Reshaping an antibody interface on a penicillin-binding C-terminal domain

An arginine in one of the target's loops, next to a lysine, faced several antibody side chains at once and gave the site a strongly positive corner. The target was a penicillin-binding C-terminal domain-containing protein from unclassified Elusimicrobiota, possibly a single domain of it, and the binder was an antibody Fv. All structures here were computer models, and every effect on binding was predicted from them rather than measured.

Target sequence: MLKLANRKTAPKTAAKTKTTAVLTPDYVVLDYPKNLEPITARHYAVRVGSCDCVGMDLSIDDQPWQPCRWAVGYWWFDWNNFAPGTHQLVARMHKSNGDYVLSKRRRCKVV

Starting binder: VH: EVKLVESGGGLVKPGGSLKLSCAASGFTFSKFEMSWVRQSPEKRLEWVAEVDRDGDDQYYPDTVTGRFTISRDNAKNILYLEMSSLRSEDTAMYYCTREGNRGLSYRYFGYWGQGTLVTVSA VL: DILLTQSPASLSASVGETVTITCRASENIYKNLAWYQQKQGKSPQLLVYNANTLEEGVPSRFSGSGSDTQFSLKINTLQPEDFGTYYCQHRKNGIYTFGGGTKLEIK

A model of the two together, with the target as the first chain:
Amino acid sequence: MLKLANRKTAPKTAAKTKTTAVLTPDYVVLDYPKNLEPITARHYAVRVGSCDCVGMDLSIDDQPWQPCRWAVGYWWFDWNNFAPGTHQLVARMHKSNGDYVLSKRRRCKVV
Amino acid sequence: EVKLVESGGGLVKPGGSLKLSCAASGFTFSKFEMSWVRQSPEKRLEWVAEVDRDGDDQYYPDTVTGRFTISRDNAKNILYLEMSSLRSEDTAMYYCTREGNRGLSYRYFGYWGQGTLVTVSA
Amino acid sequence: DILLTQSPASLSASVGETVTITCRASENIYKNLAWYQQKQGKSPQLLVYNANTLEEGVPSRFSGSGSDTQFSLKINTLQPEDFGTYYCQHRKNGIYTFGGGTKLEIK
Repeated sequence: MLKLANRKTAPKTAAKTKTTAVLTPDYVVLDYPKNLEPITARHYAVRVGSCDCVGMDLSIDDQPWQPCRWAVGYWWFDWNNFAPGTHQLVARMHKSNGDYVLSKRRRCKVV
Repeated sequence: EVKLVESGGGLVKPGGSLKLSCAASGFTFSKFEMSWVRQSPEKRLEWVAEVDRDGDDQYYPDTVTGRFTISRDNAKNILYLEMSSLRSEDTAMYYCTREGNRGLSYRYFGYWGQGTLVTVSA
Repeated sequence: DILLTQSPASLSASVGETVTITCRASENIYKNLAWYQQKQGKSPQLLVYNANTLEEGVPSRFSGSGSDTQFSLKINTLQPEDFGTYYCQHRKNGIYTFGGGTKLEIK
């Protein structure tokens, strides 16, 4: 894998918010890549943080949704074969009740 | 009921500036990306600006980059479009739009205001 | 940037007829296409999204189809309220693109 070792900046679970779990809203966020992060490697481990959920998908450049895998307290997508330039990523969280929650759009730059 | 009401349109000379506003109600404003879409007198539709939910990121087509600035005030539920260096080809009906429908989809304009007319003429 | 080409540019039809309008994308856009209806003097309204999903409240006489580069909007049994202009739309990498429109007029 990819760049996981360089991105150990979220040692706590995605379920931890700025306050205690009381009244924690549903959330999904692209932890990595960071906004406008330059990506120089040939492979990148996208990391998605979220509250408890039943599934996670990723869309890159508005392409069809692809599933993420759960591991080590986070959702991951092994991204490769990316073209140079700016890319946009959106995660889609699946809730147990069948609803979806979308992350903010994340931009990154492949150099 | 989602409601988007544009204002601030009018007649302006080439090279001039104008600031449009869009008052939003009927939904949690800060949960949605917002855009401006304009329609020329020839009825062509053109997207001209988008701002993310918290106002941190803005997107523009090349036709307006450097001249238009989108912003939002999530405390007041207002979307803005500041236009400068206006040209005759900027003459259009300007629509405030919310991305998505009922919060499920993105990439589509689920709700539109009635528009505000901008005329750029000598 | 993706180019969307609508055809025909205008179309005349009678109430009760069935019409089909098309939208062609310059590259593969999968099912990432929306259709909008604009009646005279009104703002556009979302009609179809994801190529074939009707927006809530849209009559079942409307249907979208297609994928990749070729898309169609079909209107069965035209009603007087269906006349107006129809636009297709796509987004890629944060850039939204509209087709040039198809004006549907009463014959």

Binder residues carry the prefix H: or L: for the heavy or light chain, and target residues carry none. Numbering runs sequentially along each chain and follows no antibody scheme. Each variant was made from the parent, meaning the best design up to that point, and was compared with it.

In the starting model, H:E33 and H:E50 formed salt bridges with that arginine, R105, while H:D52, H:D54 and H:D56 paired with K104. The light chain and CDR-H3 covered a loop running from D61 to W65.

The variant with H:E33Y in CDR-H1 and H:Y59D in CDR-H2 was predicted to engage the target far more strongly than the starting design. H:Y33 gave up the glutamate's salt bridge and only grazed R105. At H:59, however, a ring that had rested against R105 and R107 became a carboxylate that paired with both and hydrogen-bonded to Q88. Nearby, H:D57 gained a salt bridge to R105 and H:Q58 a backbone hydrogen bond to R107, while H:R107 reached S59. An acid between two arginines plausibly explained the gain, although neither substitution was tested alone. Both were carried forward.

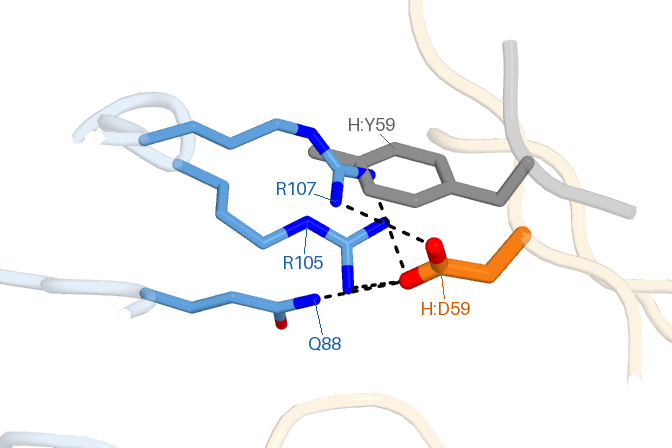
H:Y59D beside Q88, R105 and R107, with the old side chain in gray, the new one in orange and target residues in blue. Dashes in these pictures mark polar contacts in a single prediction; the text goes by what most predictions agree on, which may be fewer bonds.

Carrying H:Y33F and H:R107N, the modelled complex appeared much less stable than the parent. Phenylalanine skimmed R105 just as tyrosine had. In CDR-H3, H:R107 had formed a salt bridge with D62, hydrogen-bonded to S59 and the D62 backbone, and lain against W65. The shorter, neutral asparagine kept only a faint contact with D62. This loss was the likelier cause, and a new hydrogen bond from H:R53 to the S103 backbone did not make up for the change. The parent was retained.

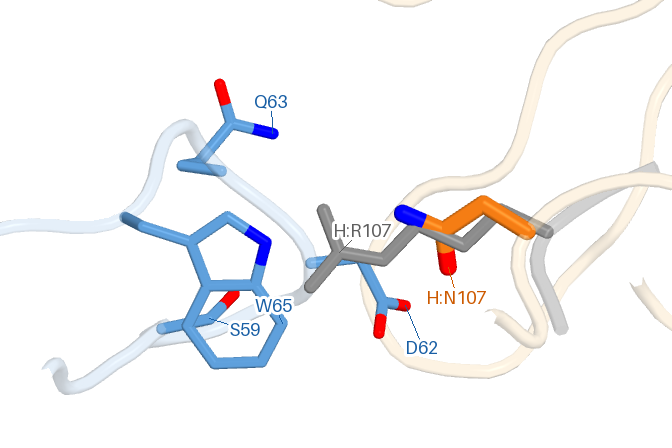
H:R107N with target residues S59, D62, Q63 and W65.

After L:Y30Q in CDR-L1, the binder was expected to bind more loosely. The tyrosine had covered Q63 and P64, whereas glutamine touched only P64. A flat ring probably suited this proline-containing loop better than a flexible amide. The heavy chain also lost the links from H:E50 to R105, H:Q58 to R107 and H:D59 to Q88, suggesting a wider shift in fit. The tyrosine stayed.

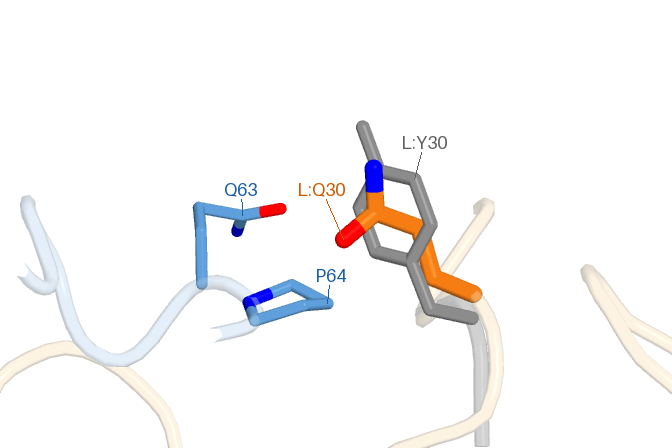
L:Y30Q next to Q63 and P64.

With H:R53E in CDR-H2, the binder was predicted to hold the target more firmly. The arginine had hydrogen-bonded to the L102 backbone, yet the glutamate found no lasting partner. The new contacts arose in CDR-H3, where the backbone of H:G103 now hydrogen-bonded to W65, R92 and Y100. In exchange, H:Y106 left L102, and H:R107 lost its hydrogen bonds to S59 and D62. Reversing the charge near K104 may have eased repulsion and let the loops settle differently. This variant became the parent.

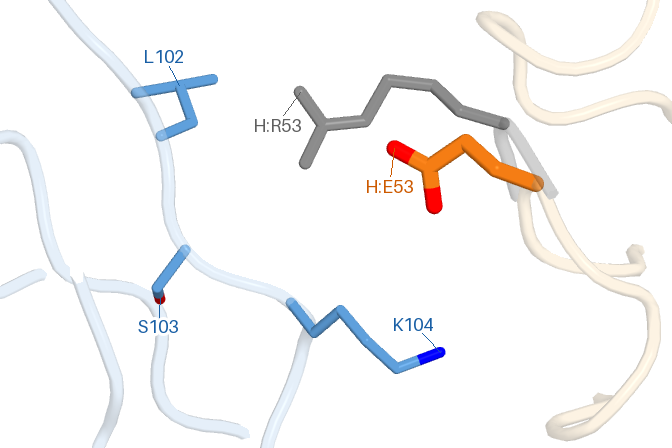
H:R53E near L102, S103 and K104.

Predicted engagement by the variant with H:D57Q and H:G103L waned sharply. H:D57 had paired with both R105 and R107, while glutamine offered only packing and a hydrogen bond to the R105 backbone. Leucine at H:103 lay against Y100 and L102, but the backbone hydrogen bond to Y100 disappeared, as did the bond from H:S105 to Q63. New contacts from H:D56 to K104 and L:Y30 to Q63 did not compensate. Lost charge, a crowded CDR-H3 or both could have been responsible, and neither substitution was kept.

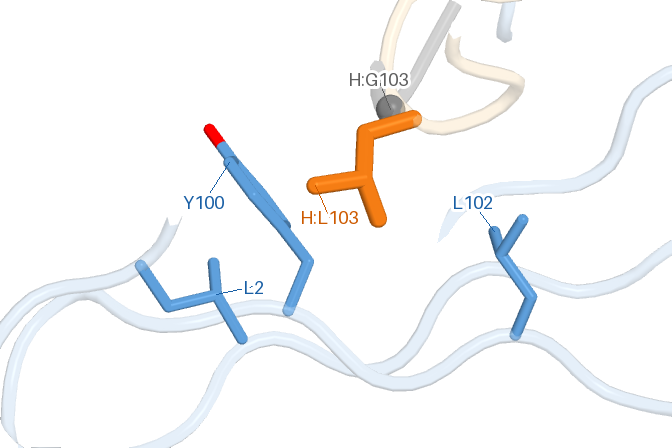
H:G103L with target residues L2, Y100 and L102.

Applied to the parent, H:L104V in CDR-H3 disfavored binding in the prediction. Leucine and valine each only brushed W65, so the contacts did not explain the result. Valine branches closer to the backbone and might have strained the loop beside H:G103. The leucine remained.

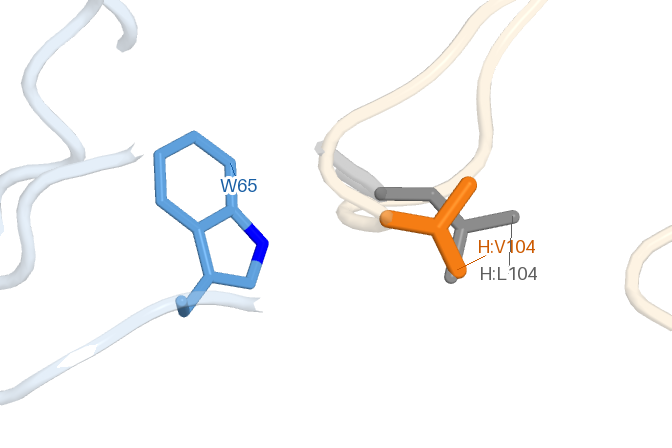
H:L104V beside W65.

The H:Y33W variant was computed to engage the target about as strongly as the parent. The larger indole settled against R105, which tyrosine had scarcely reached. Aromatic rings often pair well with arginine, but the added contact brought no evident benefit here, and H:Y33 was kept.

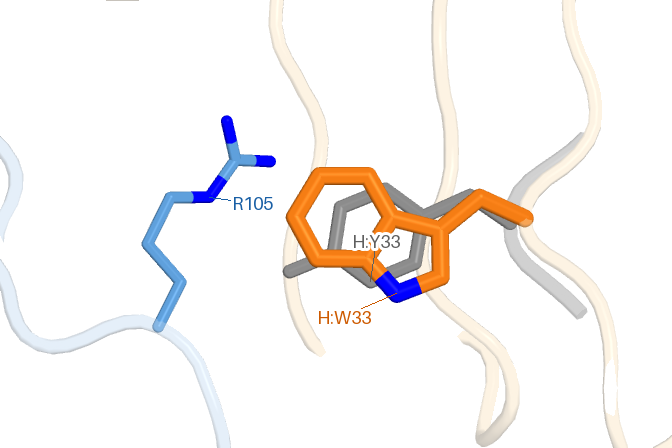
H:Y33W next to R105.

Carrying H:E50A and L:R91D, the complex appeared far less stable in the calculation. No reliable binding arrangement emerged, so only the parent's contacts could guide interpretation. There, H:E50 in CDR-H2 paired with R105, and L:R91 in CDR-L3 lay against D62 and formed a salt bridge with it. Alanine removed one charged partner, and aspartate would have set an acid opposite an acid. Either could have done the damage, and both were discarded.

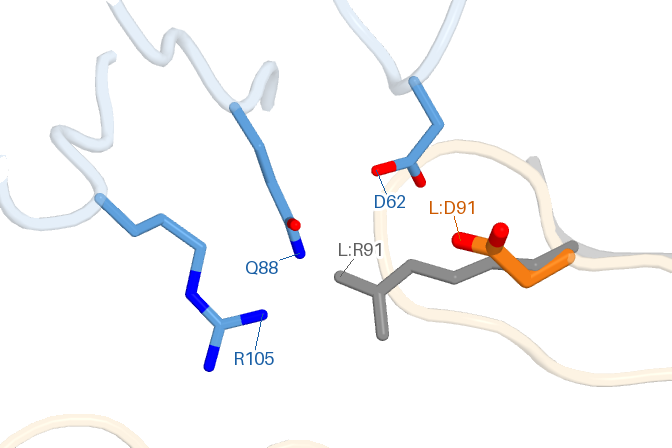
L:R91D near D62, Q88 and R105, with the variant laid onto the parent's pose.

After H:D59Y and H:G103E, the binder was expected to bind much more loosely. The model could not place it with confidence. Restoring tyrosine removed the carboxylate that had served Q88, R105 and R107, while glutamate added bulk and charge where the glycine backbone had met W65, R92 and Y100. The starting design had docked with H:Y59, which cast some suspicion on H:G103E, but the effects could not be separated. The parent stood.

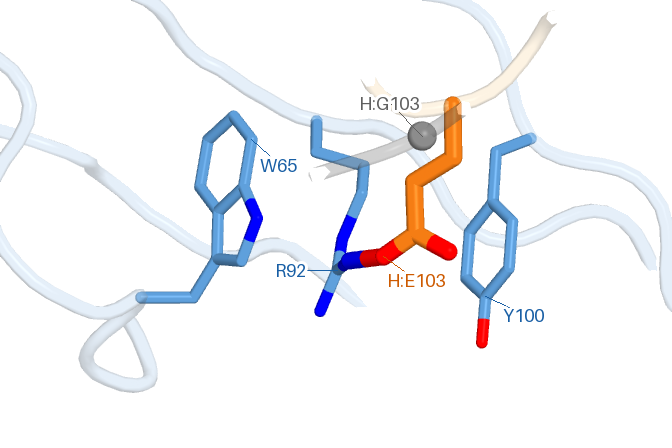
H:G103E with W65, R92 and Y100.

With L:R91N alone, the binder held the target far less firmly in the prediction. Its position on the target also became uncertain. The arginine had sat close to the like-charged R105, so a neutral residue might have relieved some repulsion. Asparagine, however, lacked the length and charge to replace the salt bridge with D62, which apparently mattered more. L:R91 was retained.

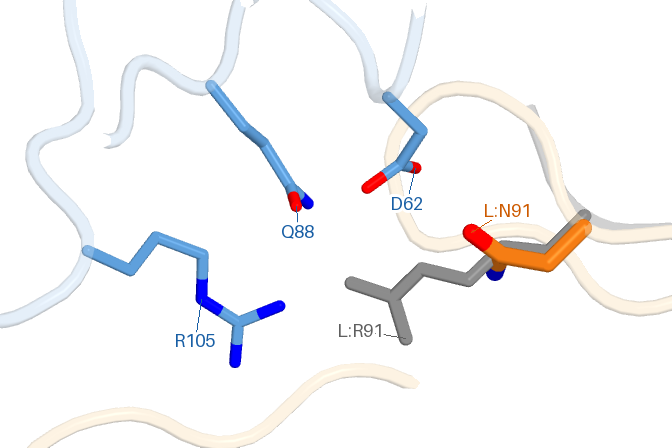
L:R91N near D62, Q88 and R105, with the variant superimposed on the parent's pose.

Computed engagement by the variant with H:Y106L and L:G94D fell steeply. No dependable model of the interface was obtained. In the parent, H:Y106 in CDR-H3 had only grazed D62, whereas L:G94 in CDR-L3 had hydrogen-bonded to it through the backbone. An aspartate there could have repelled D62 or distorted the loop, though the tyrosine might also have supported the shape of CDR-H3. Neither change was adopted.

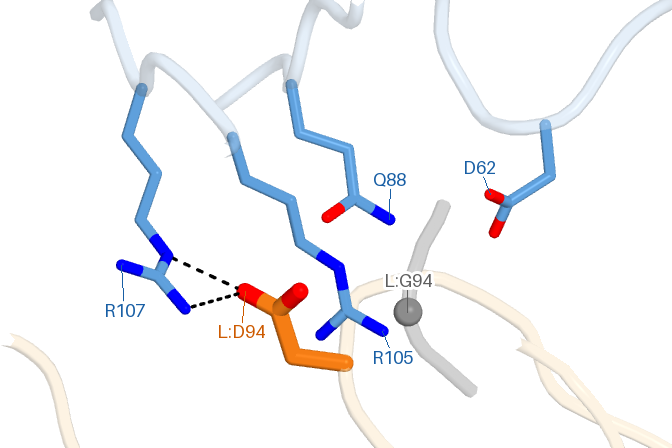
L:G94D with target residues D62, Q88, R105 and R107.

Applied to the parent, H:E50Y was predicted to disfavor binding strongly. The complex had no well-defined arrangement. The substitution removed a salt bridge partner of R105 and introduced a bulky ring at the base of CDR-H2. Together with the earlier variant containing H:E50A, this suggested a need for the acid, although crowding could also have contributed. H:E50 stayed.

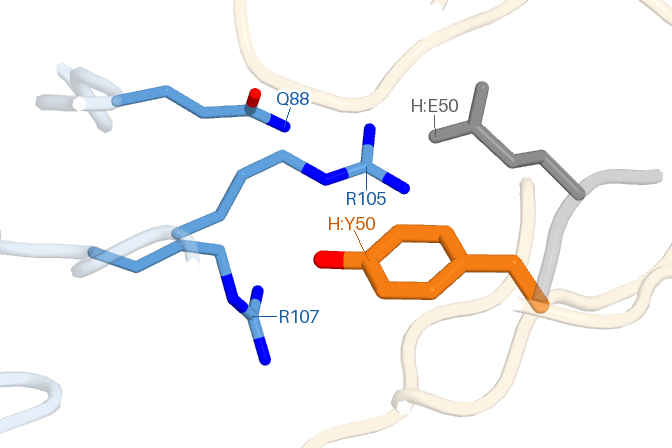
H:E50Y near Q88, R105 and R107.

The variant with H:S105N and L:R91K engaged the target far more weakly than the parent, according to the model. Lysine preserved the packing and salt bridge with D62. In CDR-H3, by contrast, H:S105 had hydrogen-bonded to the Q63 backbone and rested on W65, and asparagine kept neither contact. H:G103 also lost its bonds to W65 and Y100, while H:L104 came to lie against Y100. This pointed to a displaced CDR-H3, without proving lysine harmless. Both substitutions were dropped.

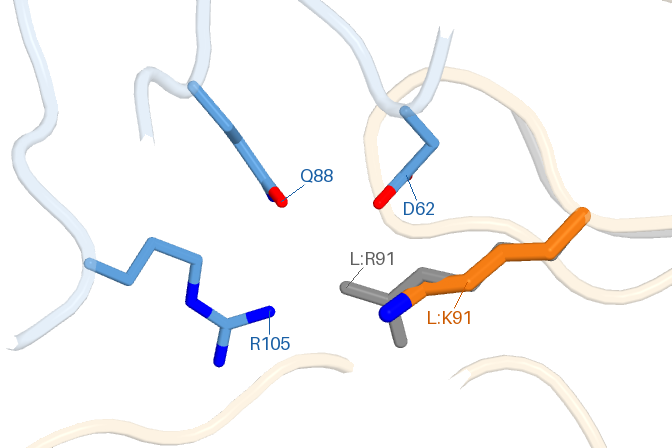
L:R91K beside D62, Q88 and R105.

Carrying H:Y106F and L:R91Y, the predicted complex appeared much less stable. Its geometry could not be established. Phenylalanine removed only a hydroxyl from a residue at the edge of the interface, whereas tyrosine at L:91 removed the positive charge facing D62. The result with L:R91N made the latter the more plausible cause. The parent was unchanged.

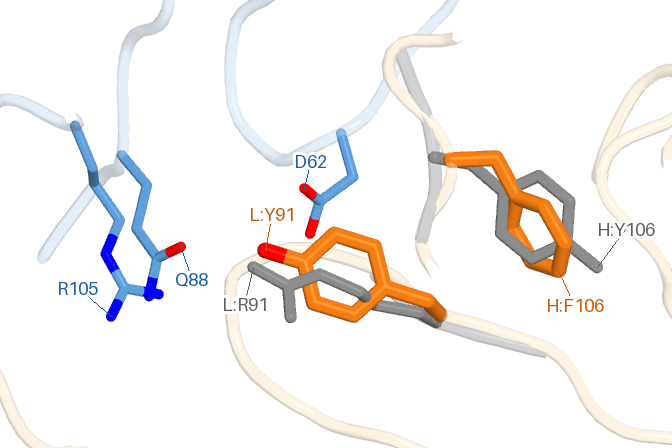
L:R91Y and H:Y106F near D62, Q88 and R105, with the variant laid onto the parent's pose.

After H:S105G and L:G94T, the binder was expected to bind far more loosely. Again, no trustworthy docking resulted. Glycine removed the serine side chain that had fitted beside Q63 and W65, and threonine added a branched side chain where CDR-L3 approached D62. Either might have unsettled a closely fitted loop, and neither was carried forward.

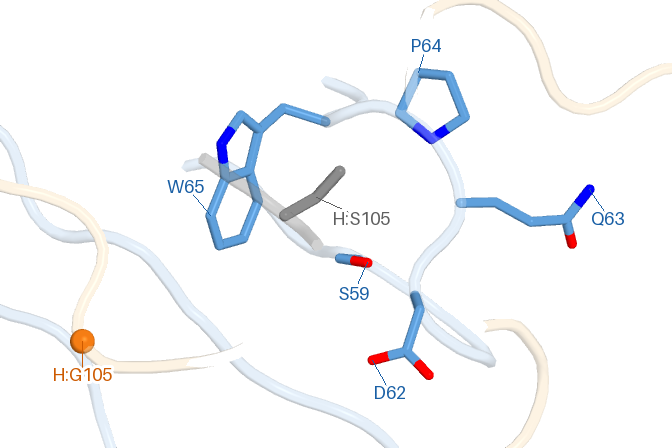
H:S105G near S59, D62, Q63, P64 and W65, with the variant superimposed on the parent's pose.

The best design overall therefore carried H:E33Y, H:R53E and H:Y59D. It was predicted to bind far better than the starting design, and its interface was modelled with confidence.

Final binder: VH: EVKLVESGGGLVKPGGSLKLSCAASGFTFSKFYMSWVRQSPEKRLEWVAEVDEDGDDQDYPDTVTGRFTISRDNAKNILYLEMSSLRSEDTAMYYCTREGNRGLSYRYFGYWGQGTLVTVSA VL: DILLTQSPASLSASVGETVTITCRASENIYKNLAWYQQKQGKSPQLLVYNANTLEEGVPSRFSGSGSDTQFSLKINTLQPEDFGTYYCQHRKNGIYTFGGGTKLEIK

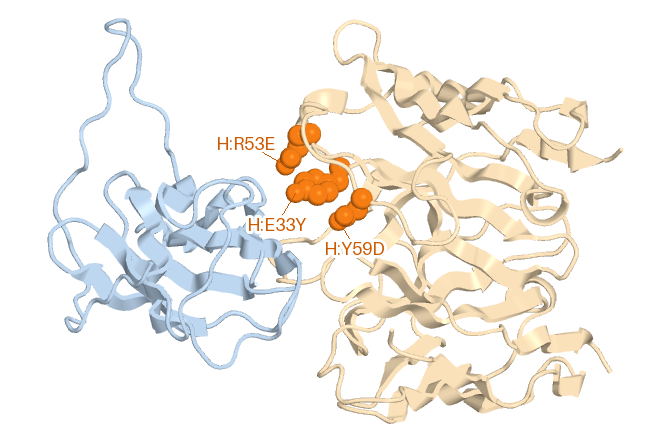
The whole final complex, with the target in pale blue, the binder in pale orange and the side chains that differ from the start as orange spheres.

The predictions favored an acidic CDR-H2 against the target's basic patch: H:E50 for R105, H:D57 and H:D59 for R105 and R107, and H:D52 and H:D54 for K104. Glutamate was preferred to arginine at H:53 even without a steady contact, while tyrosine and tryptophan served about equally at H:33. The acidic D62 called for the opposite charge, best supplied by L:R91, and P64 for an aromatic ring at L:30.

Elsewhere, the models favored close backbone approach and small side chains, with H:G103 meeting W65, R92 and Y100, H:S105 beside Q63 and W65, and L:N93 and L:G94 along D61 and D62. The evidence for keeping the glycines, the serine, H:D57 and H:R107 was less direct, because they were changed only in paired substitutions. On these predictions, a designer should avoid removing the charged partners of R105 and D62, shortening H:L104 to valine, or adding bulk where the loops already lie close to the target.